Interviewer: How does a small protein grip a helical surface where exposed leucines lie among positively charged lysines and arginine? That is the problem at this site on the bacterial transcriptional regulator SarZ.

The target sequence is: MKLDDILGFKLYKVTSLLKGQIFHQFFESGIDINFEQWIILNRLWDEDGLVQNDLLQKTMQTKGNLARTLKKMSEEGLINKKENEEDQRSARIFLTKKGQQLKTKLRPIALKKLAHATDGISANELKIVHRVLEQMAENLKRG

The starting minibinder is: QSEDEQFFELYDILDDYFEEKGIENEEDFELMILYFISFNDNDGNEQGLASFIEVLEDFGEDAEEIFEIMLEFVDPEDREIFRDAFEEVFGQ

In silico complex, binder last:
Amino acid sequence: MKLDDILGFKLYKVTSLLKGQIFHQFFESGIDINFEQWIILNRLWDEDGLVQNDLLQKTMQTKGNLARTLKKMSEEGLINKKENEEDQRSARIFLTKKGQQLKTKLRPIALKKLAHATDGISANELKIVHRVLEQMAENLKRG
Amino acid sequence: QSEDEQFFELYDILDDYFEEKGIENEEDFELMILYFISFNDNDGNEQGLASFIEVLEDFGEDAEEIFEIMLEFVDPEDREIFRDAFEEVFGQ
């Protein structure tokens, strides 16, 4: 069995190509964010004011990596942290106006690249892909 | 250029519309956008249009209003084909 025929490699290949091309286009548009920041932005665009521990669960990052990424995003003016003086882990993370405005600049770019990647695939086929990938992710979370 | 700017404007309008309506169907939103692009970027791709209309059905009562928003971003000469596809499935 060749590597290209293995499901795991197919998943890796598609993800690598898509991620590389999306972030290249972000950079060409003058927006320098990395994958970790992109995931955090998407979570906050969906639900602003998340507690840091909830954000940790929703981003699948390590505690150290999340803290480092949030600090960088704060320094870049993308988020603000509302701290609880008695428990810093209860701090809430909010988008700034700059961070909010990135949604309508970045999501369309990602959607156009995804449309290119899915050319020739029907809506019904893509709905099946969504279901399959969600089930696989759930299985992997349960060990 | 002008086509990319029109798409960015469409995205902004739809994002606002979905937020105001409280529509939280992100998977169908993604699919809808993908197949609208497929139609628009491939000179009236019939498969893209058919897929777009099929996904639009998942929005139920909001489908017609969403369709009318997106119709404004189809080239004028292609609007009749776009509307005919909608009418064939949604009736009248």

Designer: Every structure and binding effect here is computed, not measured. The binder has 92 residues, so numbers above 100 always belong to the target. Binder helix 1 lies along the target from K103 to K112, helix 2 covers L111, L114 and A115 and reaches H130, and helix 3 meets N124 and K127. Each mutant is built on the running best and compared with it.

Interviewer: What do F7A and I37F do to the starting design?

Designer: They are predicted to be tolerated, with no real gain, and are not kept. Alanine gives up most of F7's contact with P108 and K112, while F37 keeps K112 and trades A115 for L111. Gains and losses may cancel.

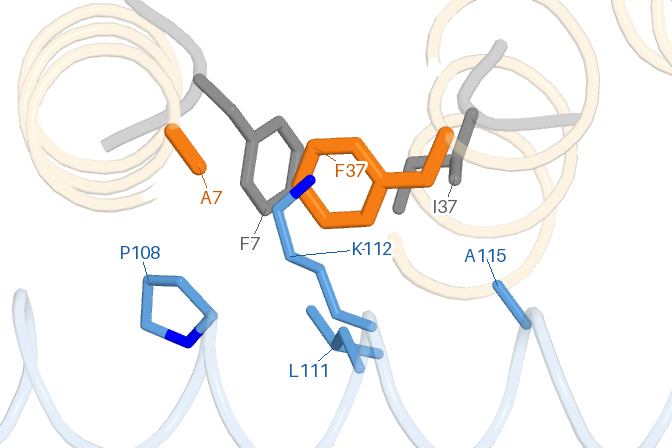
F7A and I37F near target P108, L111, K112 and A115, with old side chains gray, new ones orange and target residues blue. These views use one predicted model apiece and draw its polar contacts as dashes; only those that persist from model to model count as bonds in the text.

Interviewer: And D15E?

Designer: Predicted binding is weaker. The longer glutamate retains the salt bridge to K103 and adds one to R107, so the contacts do not explain the decline.

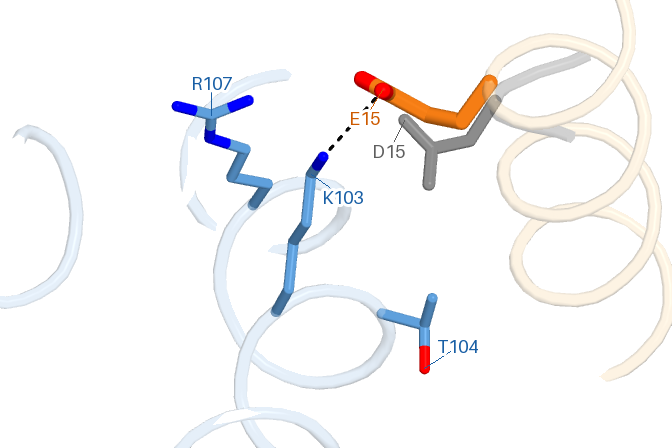
D15E beside target K103, T104 and R107.

Interviewer: What about D15W with D41W?

Designer: This mutant is far less likely to bind, by the model. The aspartates pair with K103 and K112, which bulky, neutral tryptophans cannot do. That may be the cause, but the mutant has no reliable placement to inspect.

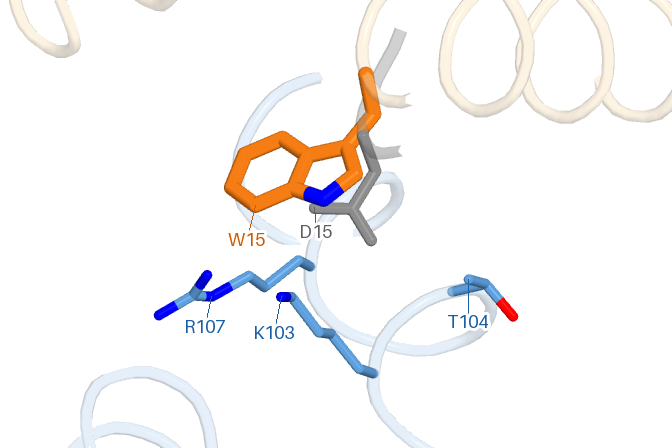
D15W with target K103, T104 and R107.

Interviewer: How do F7Y and V55R fare?

Designer: The predicted effect is strongly negative, and the binding geometry becomes uncertain. F7 rests on P108 and K112, while V55 only grazes A123. Either the added hydroxyl or the large, charged arginine could fit poorly.

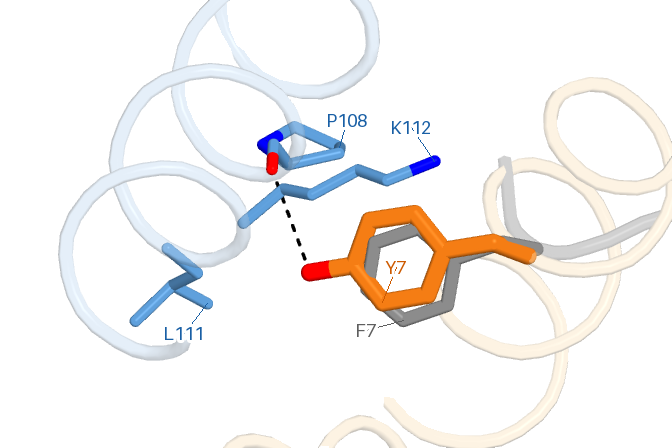
F7Y near target P108, L111 and K112.

Interviewer: What happens with D15P and E26L?

Designer: They are predicted to diminish binding greatly, leaving no dependable complex. Leucine removes a negative charge near the target's D46, but proline forfeits the K103 salt bridge and may distort helix 1, since it cannot donate a backbone hydrogen bond.

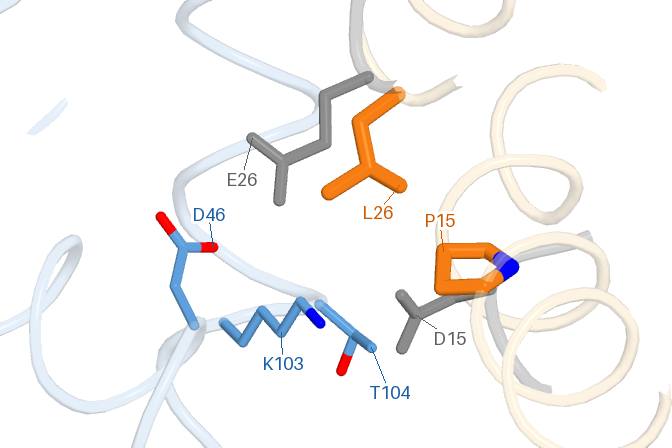
D15P and E26L laid onto the earlier design's pose, with target D46, K103 and T104.

Interviewer: And D4E together with Y35L?

Designer: Binding is predicted to be weaker. Y35 lies against I121, S122 and A123 and hydrogen-bonds to their backbone, whereas leucine only touches A123. Binder positions 4 and 41 also lose their salt bridges to K112. New hydrogen bonds from binder S38 and N42 to D119 apparently do not compensate.

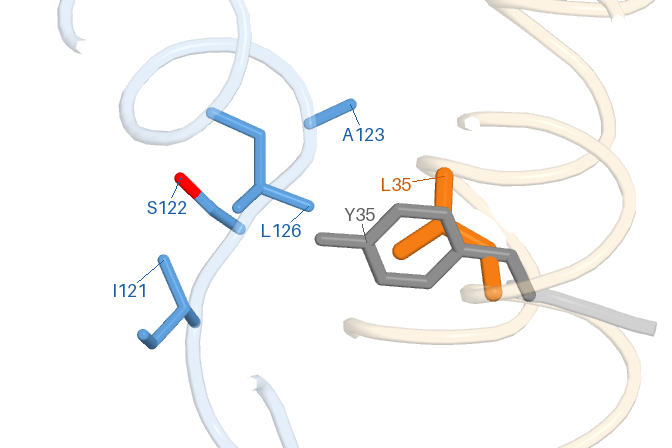
Y35L beside target I121, S122, A123 and L126.

Interviewer: What comes of F8L and D12N?

Designer: The pair is predicted to be very damaging. L8 keeps P108 but loses the ring's contact with I109, and N12 touches T104 as aspartate does. Binder Y11 leaves T104 and D41 loses its bridge to K112, which suggests a wider shift.

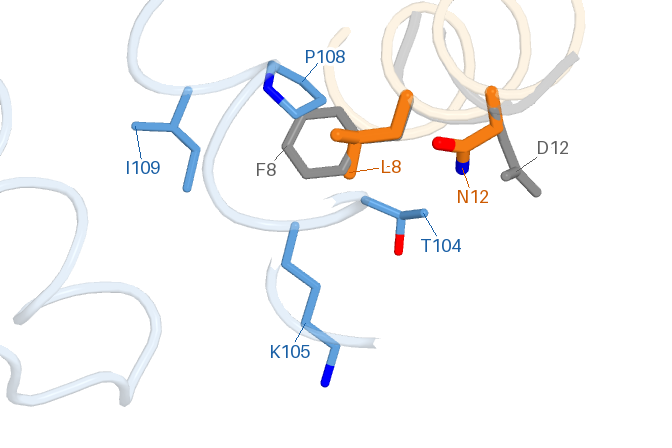
F8L and D12N with target T104, K105, P108 and I109.

Interviewer: How about D12K and D41V?

Designer: Predicted binding is about the same, so the starting design remains the running best. K12 still rests on T104. V41 replaces the K112 salt bridge with packing against K112, A115 and H116, perhaps a fair exchange.

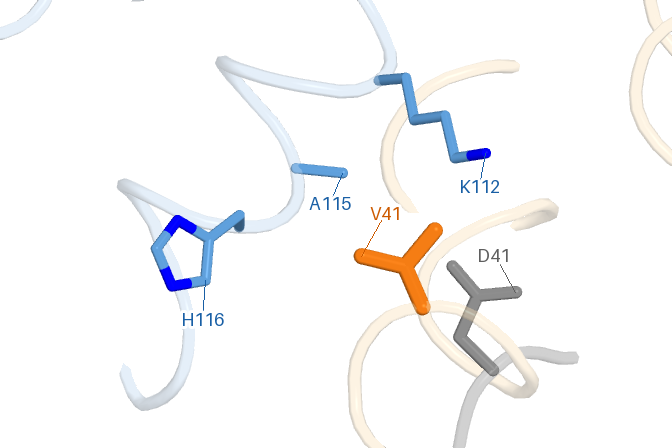
D41V near target K112, A115 and H116.

Interviewer: What do D15Q and L34E do?

Designer: They make binding far less likely, by the model, and no trustworthy arrangement emerges. L34 sits among L111, L114 and A115, where burying a carboxylate is probably costly. Glutamine also removes the charge that pairs with K103, so the blame cannot be assigned.

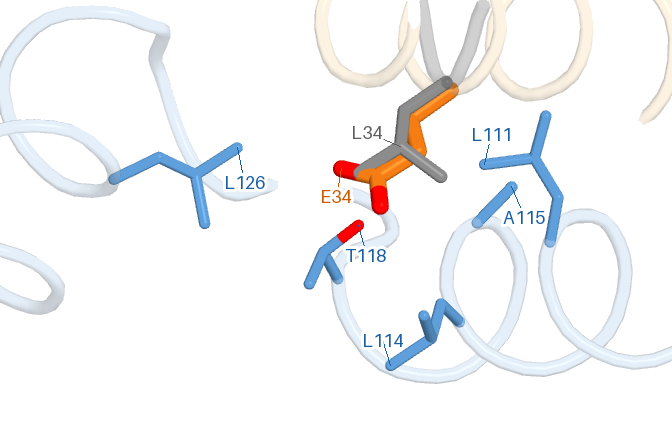
L34E among target L111, L114, A115, T118 and L126.

Interviewer: And I33M?

Designer: It is predicted to boost binding, and this mutant becomes the running best. Methionine touches L111 just as isoleucine does, and binder I37 now reaches L111 too. A flexible, unbranched side chain may let helix 2 settle more closely around that leucine.

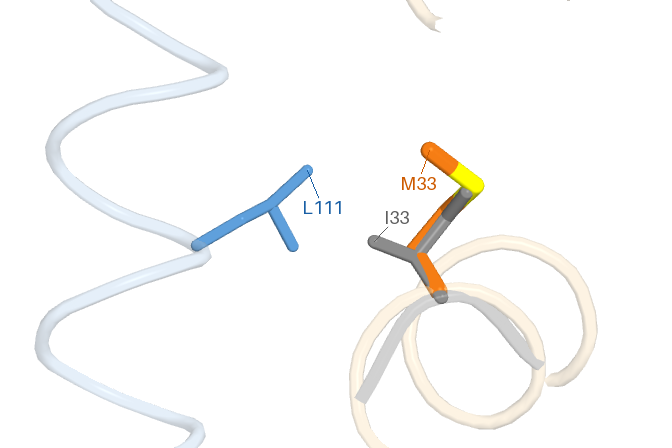
I33M beside target L111.

Interviewer: With M33 in place, what about F8W and L34K?

Designer: Predicted binding is much weaker, and the binder's position is unresolved. Tryptophan may crowd P108 and I109, where F8 sits, and lysine brings charge into the hydrophobic surroundings of L34. Both charges tried at position 34 accompany large predicted losses, though neither comes alone.

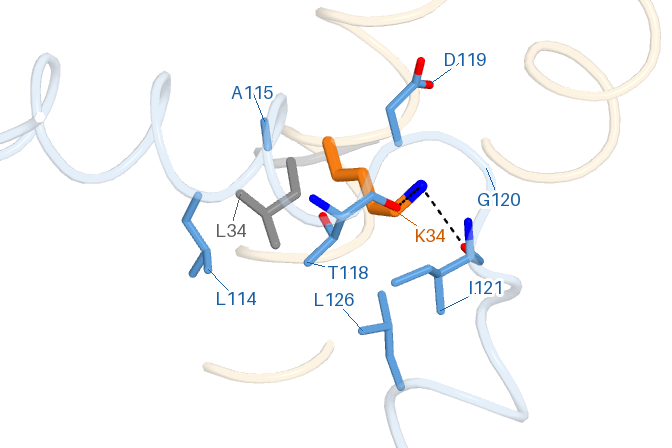
L34K with target L114, A115, T118, I121 and L126.

Interviewer: How do F8S and D12K fare?

Designer: The predicted effect is positive, and both are carried forward. S8 exchanges packing on P108 and I109 for a hydrogen bond to the T104 backbone. K12 keeps the T104 contact, and binder Y11 gains a hydrogen bond to R107. These polar links may explain the gain, but neither mutation is tested alone.

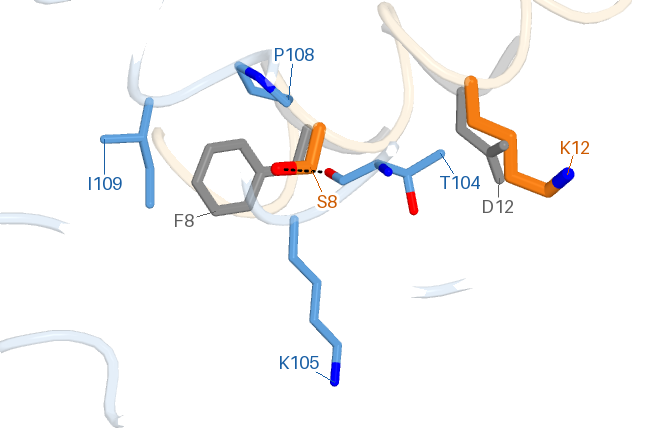
F8S and D12K near target T104, K105, P108 and I109.

Interviewer: What happens with L34I and Y35L?

Designer: Together they are predicted to diminish binding. I34 holds L114 and A115 but loses L111, and L35 merely brushes A123, without tyrosine's backbone hydrogen bonds. Polar links to R107, K112 and N124 also disappear. Both mutants containing Y35L decline, which suggests that the tyrosine matters.

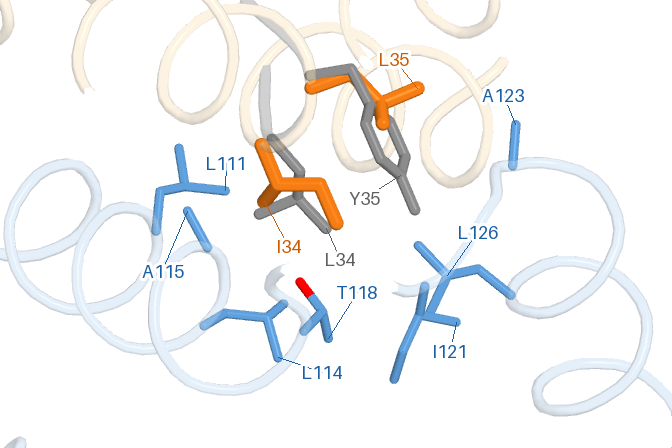
L34I and Y35L with target L111, L114, A115, I121 and A123.

Interviewer: And L34I paired with S8R?

Designer: This pair is predicted to be tolerated, leaving the running best unchanged. I34 again loses L111, and R8 leans on P108 in place of serine's bond to T104. Unless arginine masks a cost, isoleucine is acceptable here, pointing to Y35L as the likelier problem in the previous mutant.

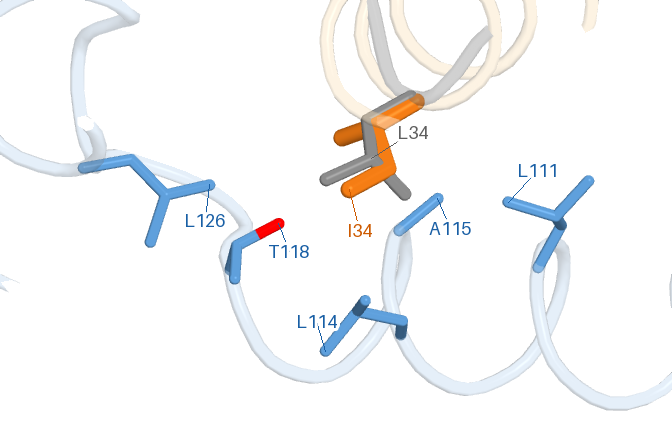
L34I among target L111, L114, A115, T118 and L126.

Interviewer: What comes of E30D and Y35R?

Designer: Predicted binding is far weaker. The shorter D30 loses glutamate's contact with L114 and its hydrogen bond to H130. R35 bonds to T118 and the I121 backbone but lacks the ring's packing. Binder L34 also leaves L111, and E54 loses its bond to N124, so the whole fit may loosen.

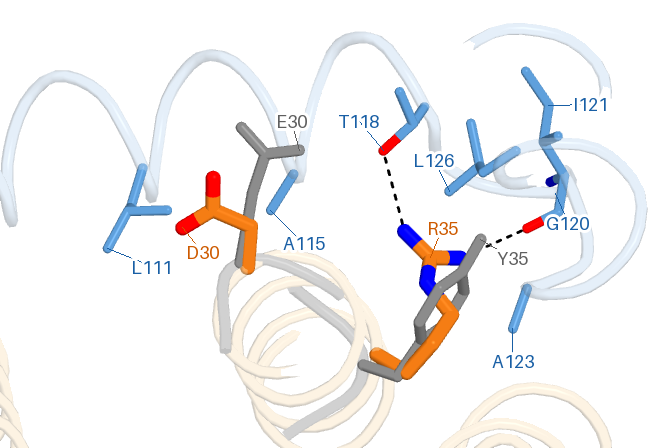
E30D and Y35R with target L111, T118, I121 and A123.

Interviewer: What does E9A do?

Designer: The predicted effect is neutral, and it is not kept. Neither glutamate nor alanine makes lasting contact with the target, which probably explains the indifference.

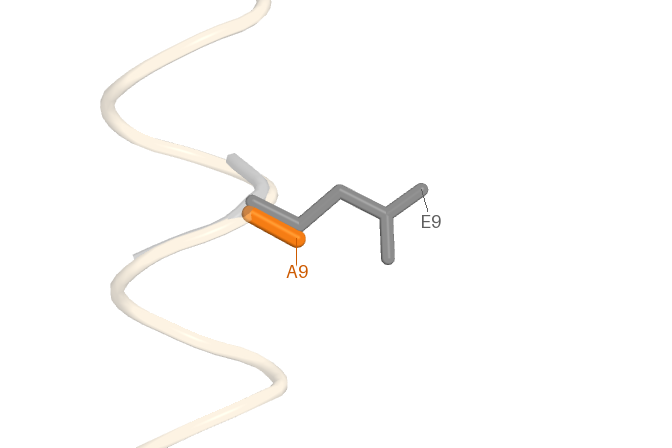
E9A, with no target residue close enough to be drawn.

Interviewer: And Y11N?

Designer: It is predicted to be highly damaging. Y11 spreads across K103, T104, R107, P108 and L111 and hydrogen-bonds to R107, while the small asparagine retains only P108. The L34 contact with L111 and the E54 bond to N124 go too. As this mutation comes alone, it is good evidence that the tyrosine anchors the binder.

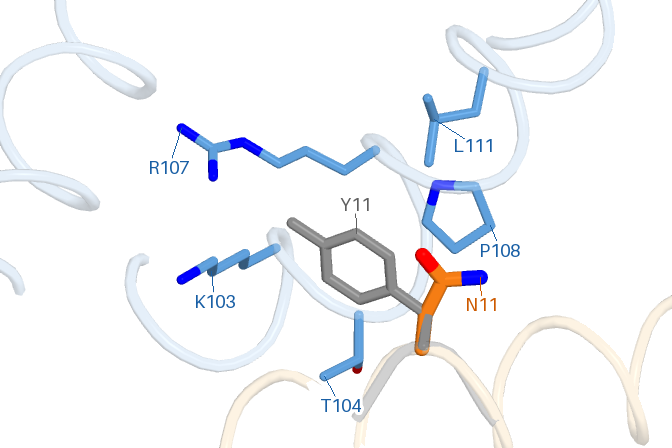
Y11N beside target K103, T104, R107, P108 and L111.

Interviewer: How about E27L and S51E?

Designer: They are predicted to be advantageous, and both join the running best. L27 keeps the H130 contact while removing a negative charge near E134. Where serine hardly reaches the target, E51 lies against S122 and hydrogen-bonds to the A123 backbone. Binder D28 also gains a salt bridge to K127. Less repulsion and longer reach could both contribute.

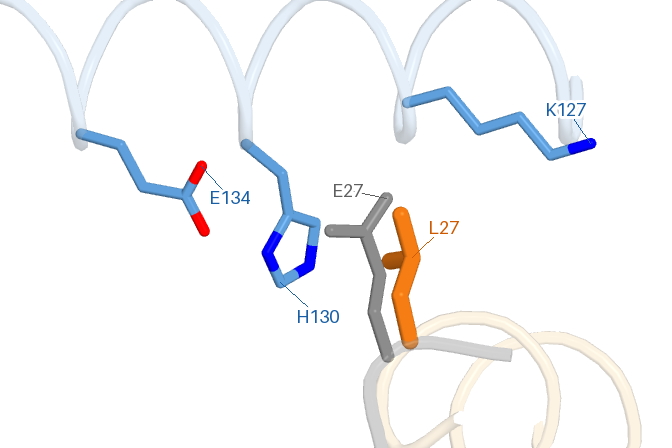
E27L near target K127, H130 and E134.

Interviewer: Which design is best overall?

Designer: That one, carrying F8S, D12K, E27L, I33M and S51E. Its predicted binding is far stronger than the starting design's, and its interface is modelled with confidence.

Its sequence is: QSEDEQFSELYKILDDYFEEKGIENELDFELMMLYFISFNDNDGNEQGLAEFIEVLEDFGEDAEEIFEIMLEFVDPEDREIFRDAFEEVFGQ

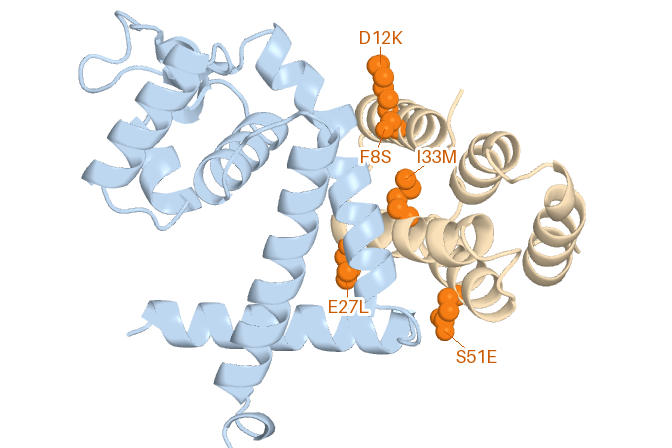
The final complex, with the target pale blue, the binder pale orange and side chains that differ from the start as orange spheres.

Interviewer: So what does this target want from a binder?

Designer: The predictions favor a hydrophobic center flanked by tyrosines. Binder M33, L34 and I37 cover the patch formed by L111, L114 and A115, with methionine preferred to isoleucine at 33 and either leucine or, apparently, isoleucine serving at 34. Y11 lies across the helix around R107. Y35 offers both a ring and a hydroxyl to the stretch from I121 to A123.

Around that center, the favored design sets acidic D15 against K103, D41 against K112, and D28 and D58 against K127, although valine at 41 is tolerated alongside D12K. It has hydrogen-bonding side chains at 8, 30, 51 and 54, and an uncharged leucine at 27 near the target's E134.

The predictions argue against shrinking Y11 to asparagine and against replacing D15, even with glutamate. With less certainty, because those mutations come in pairs, they also favor keeping tyrosine at 35 and keeping charge out of position 34.